Client: My target is the AbiEi antitoxin C-terminal domain-containing protein from Leucobacter: MRPVAWPETPRVRLSALAPWLEERYVAIGLTAAWVWGAARSPGDPLQCSTVGRKRPPARRAPGVAVHEHALAAADFVRIGRESVTTQMRTLCDLLRSAGTFGVESRVACRILLAREPGGRRTVQAALDAGSSRHRRIATARLASL

My starting binder is an antibody Fv: VH: EVQLQESGAELMKPGASVKISCKATGYTSTRLYIEWIKQRPGHSLEWIGEIDVDDGETYYNEKVKGKVTFTADASSNTAYMQLSSLTSEDSAVYYCARGLSYLDYWGQGTTLTVSS VL: DIELTQSPATLSVTPGDSVSLSCRASQSIHYLLHWYQQKSHESPRLLIKYASESVSGIPSRFSGSGSGTDFTLSINSVETEDFGVYFCQQGMGELLTFGGGTKLDIK

Modelled complex:
């Protein structure tokens, strides 16, 4: 049995996350990659971040991991009532992720990189403009794509 | 035009400490990473470590752990490297450079001489 | 650590010759290899970034090639101002490393 396929735009995908984002969190990481059509699944738990300098709440609904990313206004967009990191910020966040750079993240990064008009050079400039945290491993991951 | 200006040459006694500065001027747009590089006479370049001047985060070559301390003053775009417990092996030219994957702007170098 | 091996250690040439300098990495560094020139009593100067990309203000006679583990700096028609030491540097690892250098002497 296969689910009925709907036209899957970023708006449709992001709106489906409303029960978990609650008009207050920003979809990030592989969840954001899924919103942009760069991943097959939004992930479990869903990945999101607070906005501003707010700590995640102590109690959260199951199925959501809430992070405290430093997100500038240019790093995310609102589509309808919910928010997601830009394709560039999503790509940079995946490249900087802690731990093993798994197949899901690598595939999402390749798709997002292929869509970037400025290519690796523009992505590298975005990495260079950000924090030093994981900067060199992100650069190496970018070069391997 | 970005320029990196290092502090002047130093003549030091064994066991002392020294602090070398690196001031960036003409810098206006992006995050400033300063790399520190040592070159002993007749030797290649050796990376000491880096500091992110904007947030103070530091990374050190394991070989210099305990010898070197980086600090920065973001308001003046100045990085500092302190070397402690000086020996003759610390006699070298010390460069600062702006760090991306590559090093595009270099300071003029600071010559440190530790007399035995 | 990622080791970079440069060869030859010294290269003597007549102005007008074309030369190639080699840098070999101990493991793949993709395109994350950069070249520098250091003249006597001067700071190093970036010549080529990302294996083959030109740098503003560098004469076009300098070019780079290679990827993975084997890299080459080429100087087409060497000029007397080109003498000095040439270093490669990798930017992939957490620890930046430099090659031992190639000294270019003008006959």
């Amino acid at each position: 049995m296969r689910p009925v396929a709907w036209p899957e735009t970023p708006r449709v995908r992001l709106s489906a996350l409303a029960p978990w984002l609650e008009e207050r969190y920003v979809a990030i990481g592989l969840t954001a990659a899924w919103v942009w059509g760069a991943a097959r699944s939004p992930g479990d738990p869903l990945q999101c971040s607070t906005v501003g300098r707010k700590r995640p709440p102590a109690r959260r609904a199951p199925g959501v991991a809430v992070h405290e990313h430093a997100l500038a206004a240019a790093d995310f967009v609102r589509i309808g009532r919910e928010s997601v990191t830009t394709q560039m910020r999503t790509l940079c966040d995946l490249l900087r992720s802690a731990g093993t750079f798994g197949v899901e993240s690598r595939v999402a990064c390749r798709i997002l990189l292929a869509r970037e008009p400025g290519g690796r050079r523009t992505v590298q400039a975005a990495l260079d403009a950000g924090s030093s945290r994981h900067r060199r491993i992100a650069t190496a991951r970018l070069a391997s794509l | 035009e970005v320029q990196l200006q290092e502090s002047g040459a130093e003549l030091m006694k064994p066991g002392a400490s020294v602090k070398i500065s690196c001031k960036a001027t003409g810098y206006t747009s992006t995050r400033l990473y300063i790399e520190w590089i040592k070159q002993r006479p007749g030797h290649s370049l050796e990376w000491i470590g880096e500091i992110d001047v904007d947030d103070g985060e530091t990374y050190y070559n394991e070989k210099v752990k305990g010898k070197v301390t980086f600090t920065a003053d973001a308001s003046s775009n100045t990085a500092y490297m302190q070397l402690s417990s000086l020996t003759s092996e610390d006699s070298a030219v010390y460069y600062c450079a702006r760090g991306l994957s590559y090093l595009d702007y270099w300071g003029q170098g600071t010559t440190l001489t530790v007399s035995s | 650590d990622i080791e970079l091996t440069q060869s030859p250690a010294t290269l003597s040439v007549t102005p007008g010759d074309s030369v190639s300098l080699s840098c070999r990495a101990s493991q793949s560094i993709h395109y994350l290899l950069h070249w520098y020139q250091q003249k006597s009593h001067e700071s190093p100067r970036l010549l080529i970034k990302y294996a083959s990309e030109s740098v503003s203000g560098i004469p076009s006679r300098f070019s780079g090639s290679g990827s993975g583990t084997d890299f080459t700096l080429s100087i087409n028609s060497v000029e007397t101002e080109d003498f000095g030491v040439y270093f490669c540097q990798q930017g992939m690892g957490e620890l930046l490393t430099f090659g031992g250098g190639t000294k270019l002497d003008i006959k």

How does it sit?

Consultant: The structures and binding changes here are all computed predictions, with nothing measured at the bench. HC and LC mark the binder's heavy and light chains, each numbered sequentially.

HC E35 and HC E50 form salt bridges with target R135 and R136. HC Y33 hydrogen-bonds to the neighbouring target loop at G130 and S132. LC H30, Y31 and L32 gather around target A143, on a helix, while LC E53 pairs with target R121.

Client: How would you characterise the impact of HC E50K with HC G99K on the bound state?

Consultant: It is predicted to be greatly destabilised. HC E50 bridges target R135 and R136, and HC G99 grazes R135. The variant cannot be placed reliably, plausibly because the lysines bring positive charge to an already positive patch.

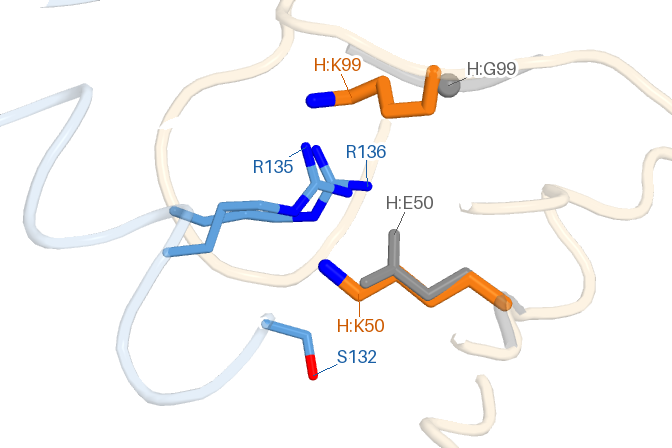
HC E50K and HC G99K are overlaid on the parent pose near target S132, R135 and R136, with old side chains gray, new ones orange and target residues blue. Each close-up shows one of several predicted models, with close polar atoms joined by dashes; a bond that most other predictions lack is treated as absent in the text.

Client: I'm considering LC G93P with LC L96S. Does it bind better or worse than the parent sequence?

Consultant: Far worse, by prediction, with no dependable pose. LC L96 rests against target R136, which LC G93 only brushes. Serine may remove support for that arginine, or proline may distort the binder's loop.

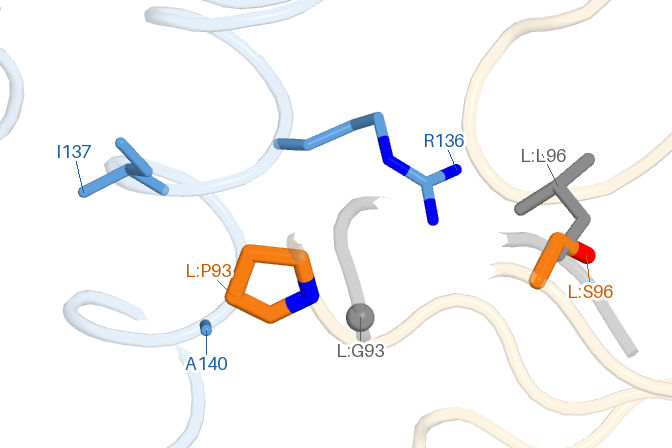
LC G93P and LC L96S are shown with target R136, I137 and A140.

Client: Identify the impact of HC D52L with HC L100I on binding strength.

Consultant: Predicted strength falls sharply. HC D52 lies against target S132, and HC L100 against target D128; the new contacts are uncertain. Leucine may suit the polar serine poorly, and isoleucine's branch near the backbone may crowd CDR-H3.

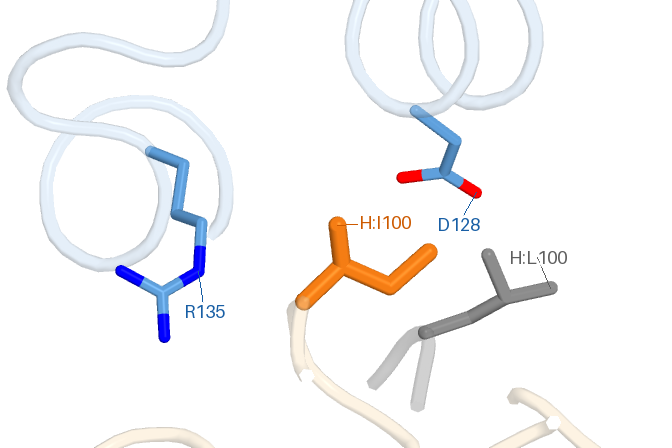
HC L100I is shown with target D128 and R135.

Client: After HC L100I with LC Y31S, does binding go down?

Consultant: Yes, predicted binding drops steeply, and no trustworthy pose emerges. Serine lacks the ring that LC Y31 lays against target R120 and A143. HC L100I also features in the previous trial, which makes it suspect, but neither trial isolates it.

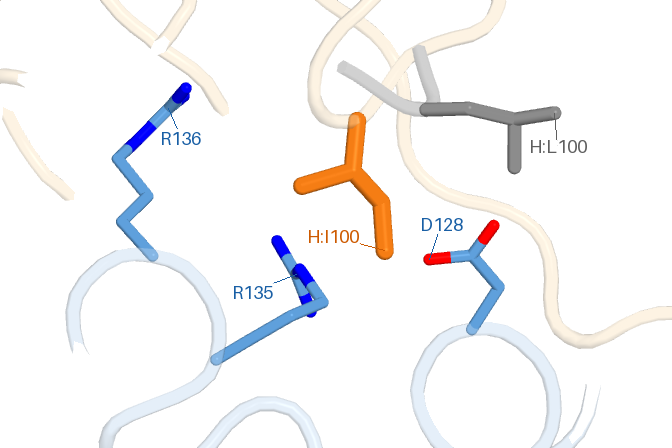
HC L100I is shown with target D128, R135 and R136.

Client: Would HC Y33D with LC G93L bind more weakly than the parent sequence, or more strongly?

Consultant: Much more weakly, the prediction suggests, leaving the pose unresolved. Aspartate is probably too short to reproduce HC Y33's hydrogen bonds to the target loop, while leucine adds bulk beside target R136. Either could be responsible.

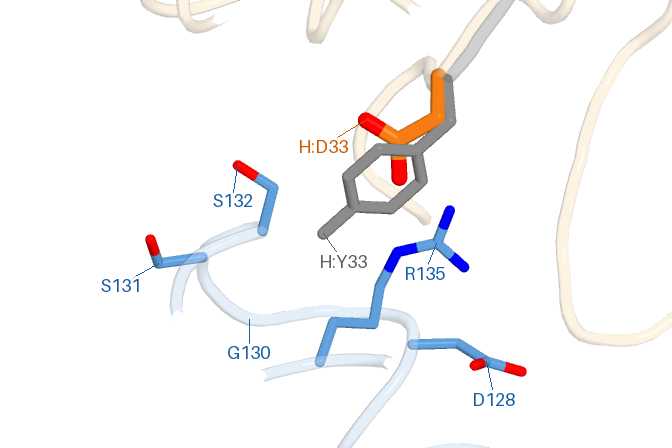
HC Y33D is overlaid on the parent pose near target G130, S132 and R135.

Client: What do HC R31S and HC Y33Q do to the bound state?

Consultant: Its predicted stability is about the same, so the parent sequence stays. HC S31 keeps the contact with target S131 and adds S132. HC Q33 loses the backbone hydrogen bonds, only skimming target S132 and R136, and HC E35 and E50 lose their bridges to target R135. New contacts may compensate: HC G99's backbone and HC L100 engage target R135, and LC Y50 hydrogen-bonds to target Q124.

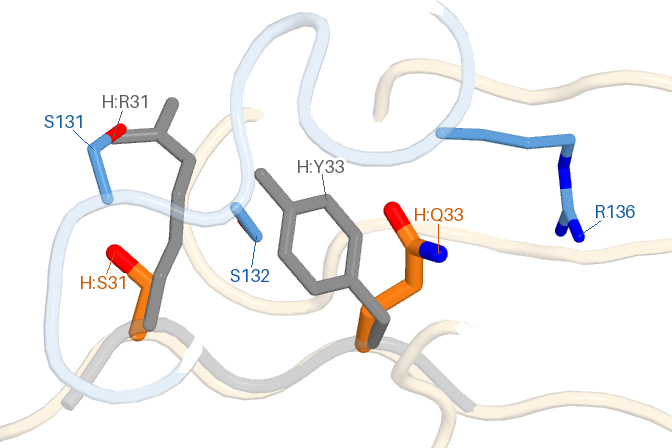
HC R31S and HC Y33Q are shown in the new pose, parent overlaid, with target S131, S132 and R136.

Client: Does HC Y33R with LC E53Q bind better or worse?

Consultant: Better; predicted binding improves, and both replacements enter the parent sequence. HC R33 hydrogen-bonds to target S132 and the backbone of D128 and G130, while HC L100 gains a backbone hydrogen bond to target R135. LC Q53 gives up the salt bridge with target R121.

Arginine's reach and multiple donors may outweigh both that loss and its closeness to positive R135, though the replacements' effects cannot be separated.

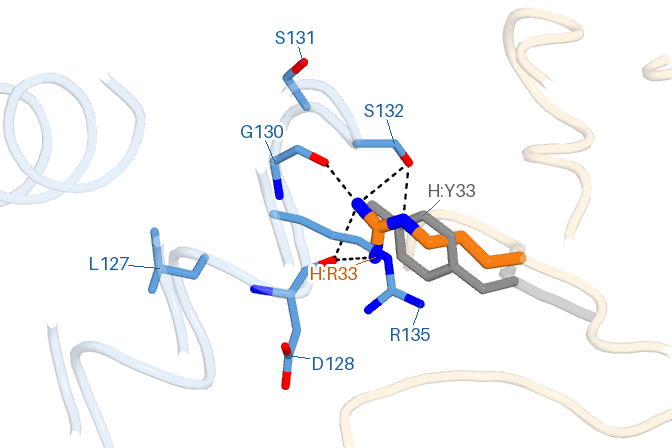
HC Y33R is shown with target D128, G130, S132 and R135.

Client: How do HC S101T and LC Y50N affect binding strength?

Consultant: It is predicted to decrease greatly, with no reliable placement. In the parent sequence, HC S101 only grazes target R135, and LC Y50 target Q124 and D128. Such light contacts don't explain the loss.

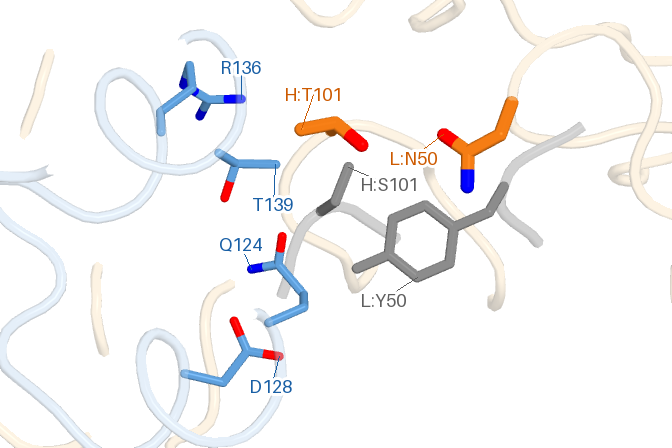
HC S101T and LC Y50N are shown with target Q124, D128, R136 and T139.

Client: Does binding go down after HC R33N with HC E50P?

Consultant: Yes, a long way in the prediction, and the pose becomes uncertain. Asparagine probably cannot span HC R33's hydrogen bonds. Proline removes the charge that pairs with target R135 and R136, and may disturb the binder's strand.

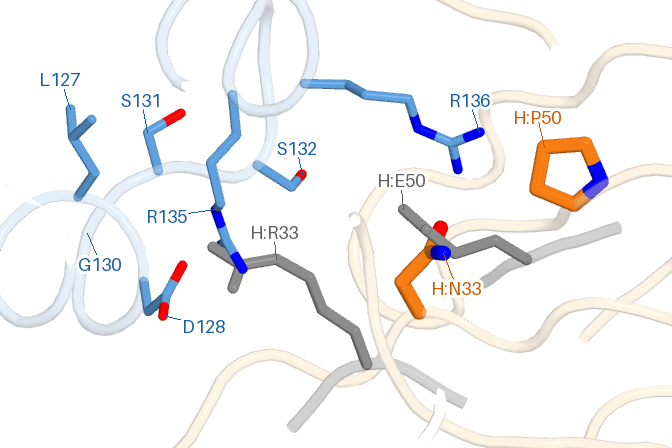
HC R33N and HC E50P are shown with target D128, G130, S132, R135 and R136.

Client: Would HC R33Y with LC H30F be weaker or stronger?

Consultant: Much weaker, by prediction. The restored tyrosine leans on target R135 without bonding to the loop, and HC L100's backbone hydrogen bond disappears. LC F30 meets target A143 and S144 as histidine does. The lost bonds suggest HC position 33 matters, but the starting design accommodates tyrosine, so phenylalanine may contribute.

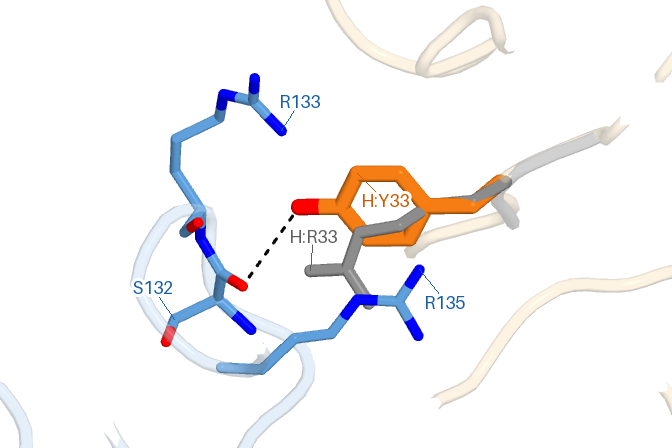
HC R33Y is shown in the new pose, parent overlaid, with target S132, R133 and R135.

Client: How would you characterise the bound state with LC M92R and LC L96W?

Consultant: It is predicted to be stabilised, and both replacements join the parent sequence. LC M92 sits against target A140, whereas arginine only brushes A140 and R136. LC W96 keeps leucine's contact with target R136. A broad aromatic ring suits arginine's flat, charged end, which could explain the gain, though neither replacement is tested alone.

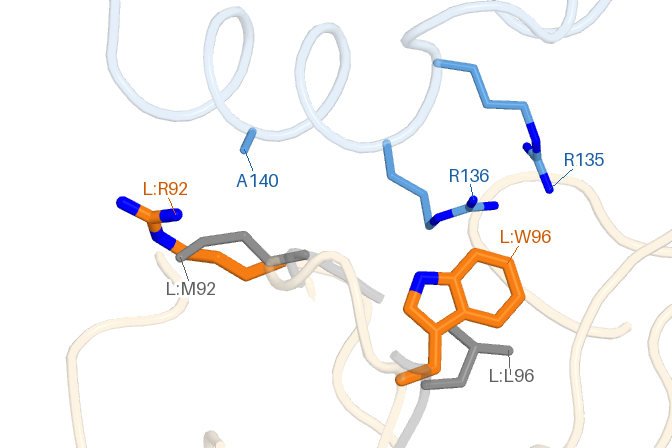
LC M92R and LC L96W are shown with target R135, R136 and A140.

Client: If I order HC R31T with HC E50W, should I expect better or worse binding?

Consultant: Expect far worse; no convincing pose is predicted. HC R31 now hydrogen-bonds to target G130's backbone, which threonine may not reach. Tryptophan removes HC E50's salt bridges, so a ring is apparently not welcome everywhere around those arginines.

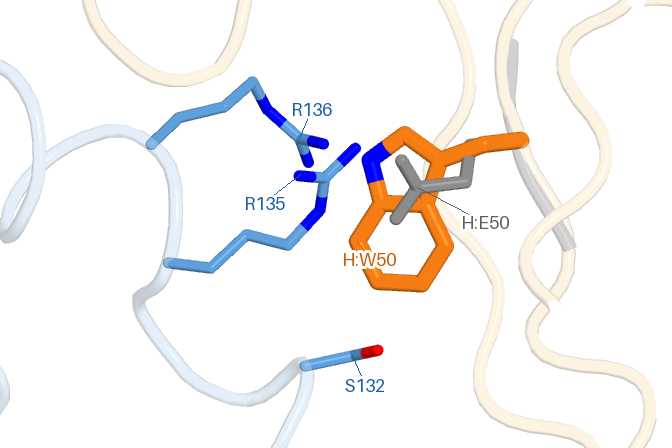
HC E50W is overlaid on the parent pose near target S132, R135 and R136.

Client: Identify the impact of HC R33D with HC E50Y.

Consultant: Predicted binding strength decreases greatly, and the pose shifts. HC D33 loses the loop, only skimming target R135 and R136, and HC Y50 touches R136 without a salt bridge. HC R31 and D52 lose their hydrogen bonds to the loop, and HC E35 its bridge to R135. New contacts, including LC Y50's hydrogen bond to target D128, seem insufficient to compensate.

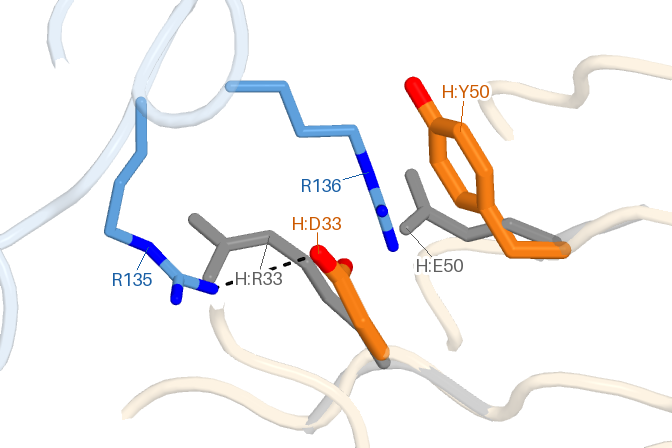
HC R33D and HC E50Y are shown in the new pose, parent overlaid, with target R135 and R136.

Client: With HC R33P and HC E50F, does binding drop?

Consultant: Yes, predicted binding drops heavily, with no dependable pose. Proline cannot donate HC R33's hydrogen bonds, and phenylalanine cannot supply HC E50's charge, so both attachments are probably lost.

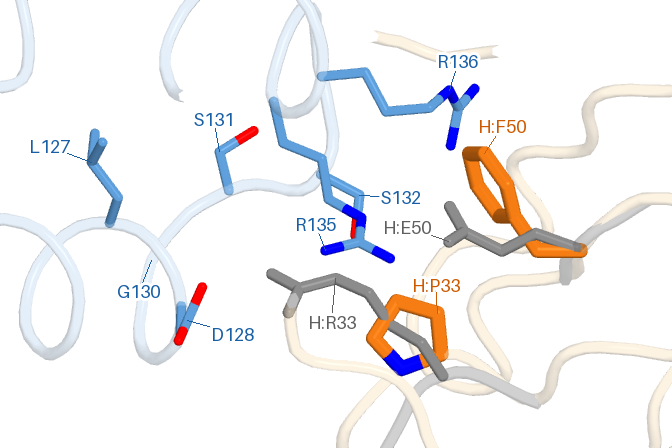
HC R33P and HC E50F are overlaid on the parent pose near target D128, G130, S132, R135 and R136.

Client: Which design comes out best overall?

Consultant: The one carrying HC Y33R, LC E53Q, LC M92R and LC L96W: VH: EVQLQESGAELMKPGASVKISCKATGYTSTRLRIEWIKQRPGHSLEWIGEIDVDDGETYYNEKVKGKVTFTADASSNTAYMQLSSLTSEDSAVYYCARGLSYLDYWGQGTTLTVSS VL: DIELTQSPATLSVTPGDSVSLSCRASQSIHYLLHWYQQKSHESPRLLIKYASQSVSGIPSRFSGSGSGTDFTLSINSVETEDFGVYFCQQGRGELWTFGGGTKLDIK

It is predicted to bind far better than the start, with a confidently modelled interface.

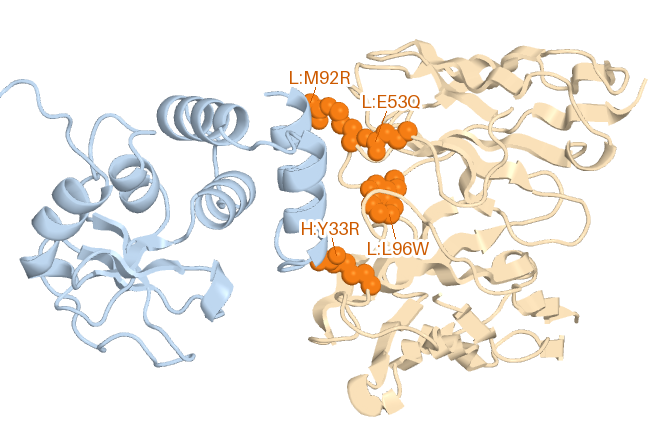
The whole final complex is shown with the target pale blue, the binder pale orange and the replaced side chains as orange spheres.

Client: What does this target want from a binder?

Consultant: The predictions favour acids and aromatic rings around target R135 and R136. HC E35, HC E50 and LC E94 supply the charge, while HC W47, HC Y59 and LC W96 flank R136. Target D128 through S132 suits hydrogen-bonding side chains, notably a long donor such as HC R33, supported by HC R31 and D52. HC L100 provides packing at target D128, as LC H30, Y31 and L32 do around target A143. The salt bridge to target R121 appears expendable.

The predictions argue against replacing HC E50, putting aspartate, asparagine or proline at HC position 33, or altering HC L100 or LC G93. Even the lightly engaged HC S101 and LC Y50 deserve caution. Every trial pairs two replacements, so these preferences for individual positions remain inferences.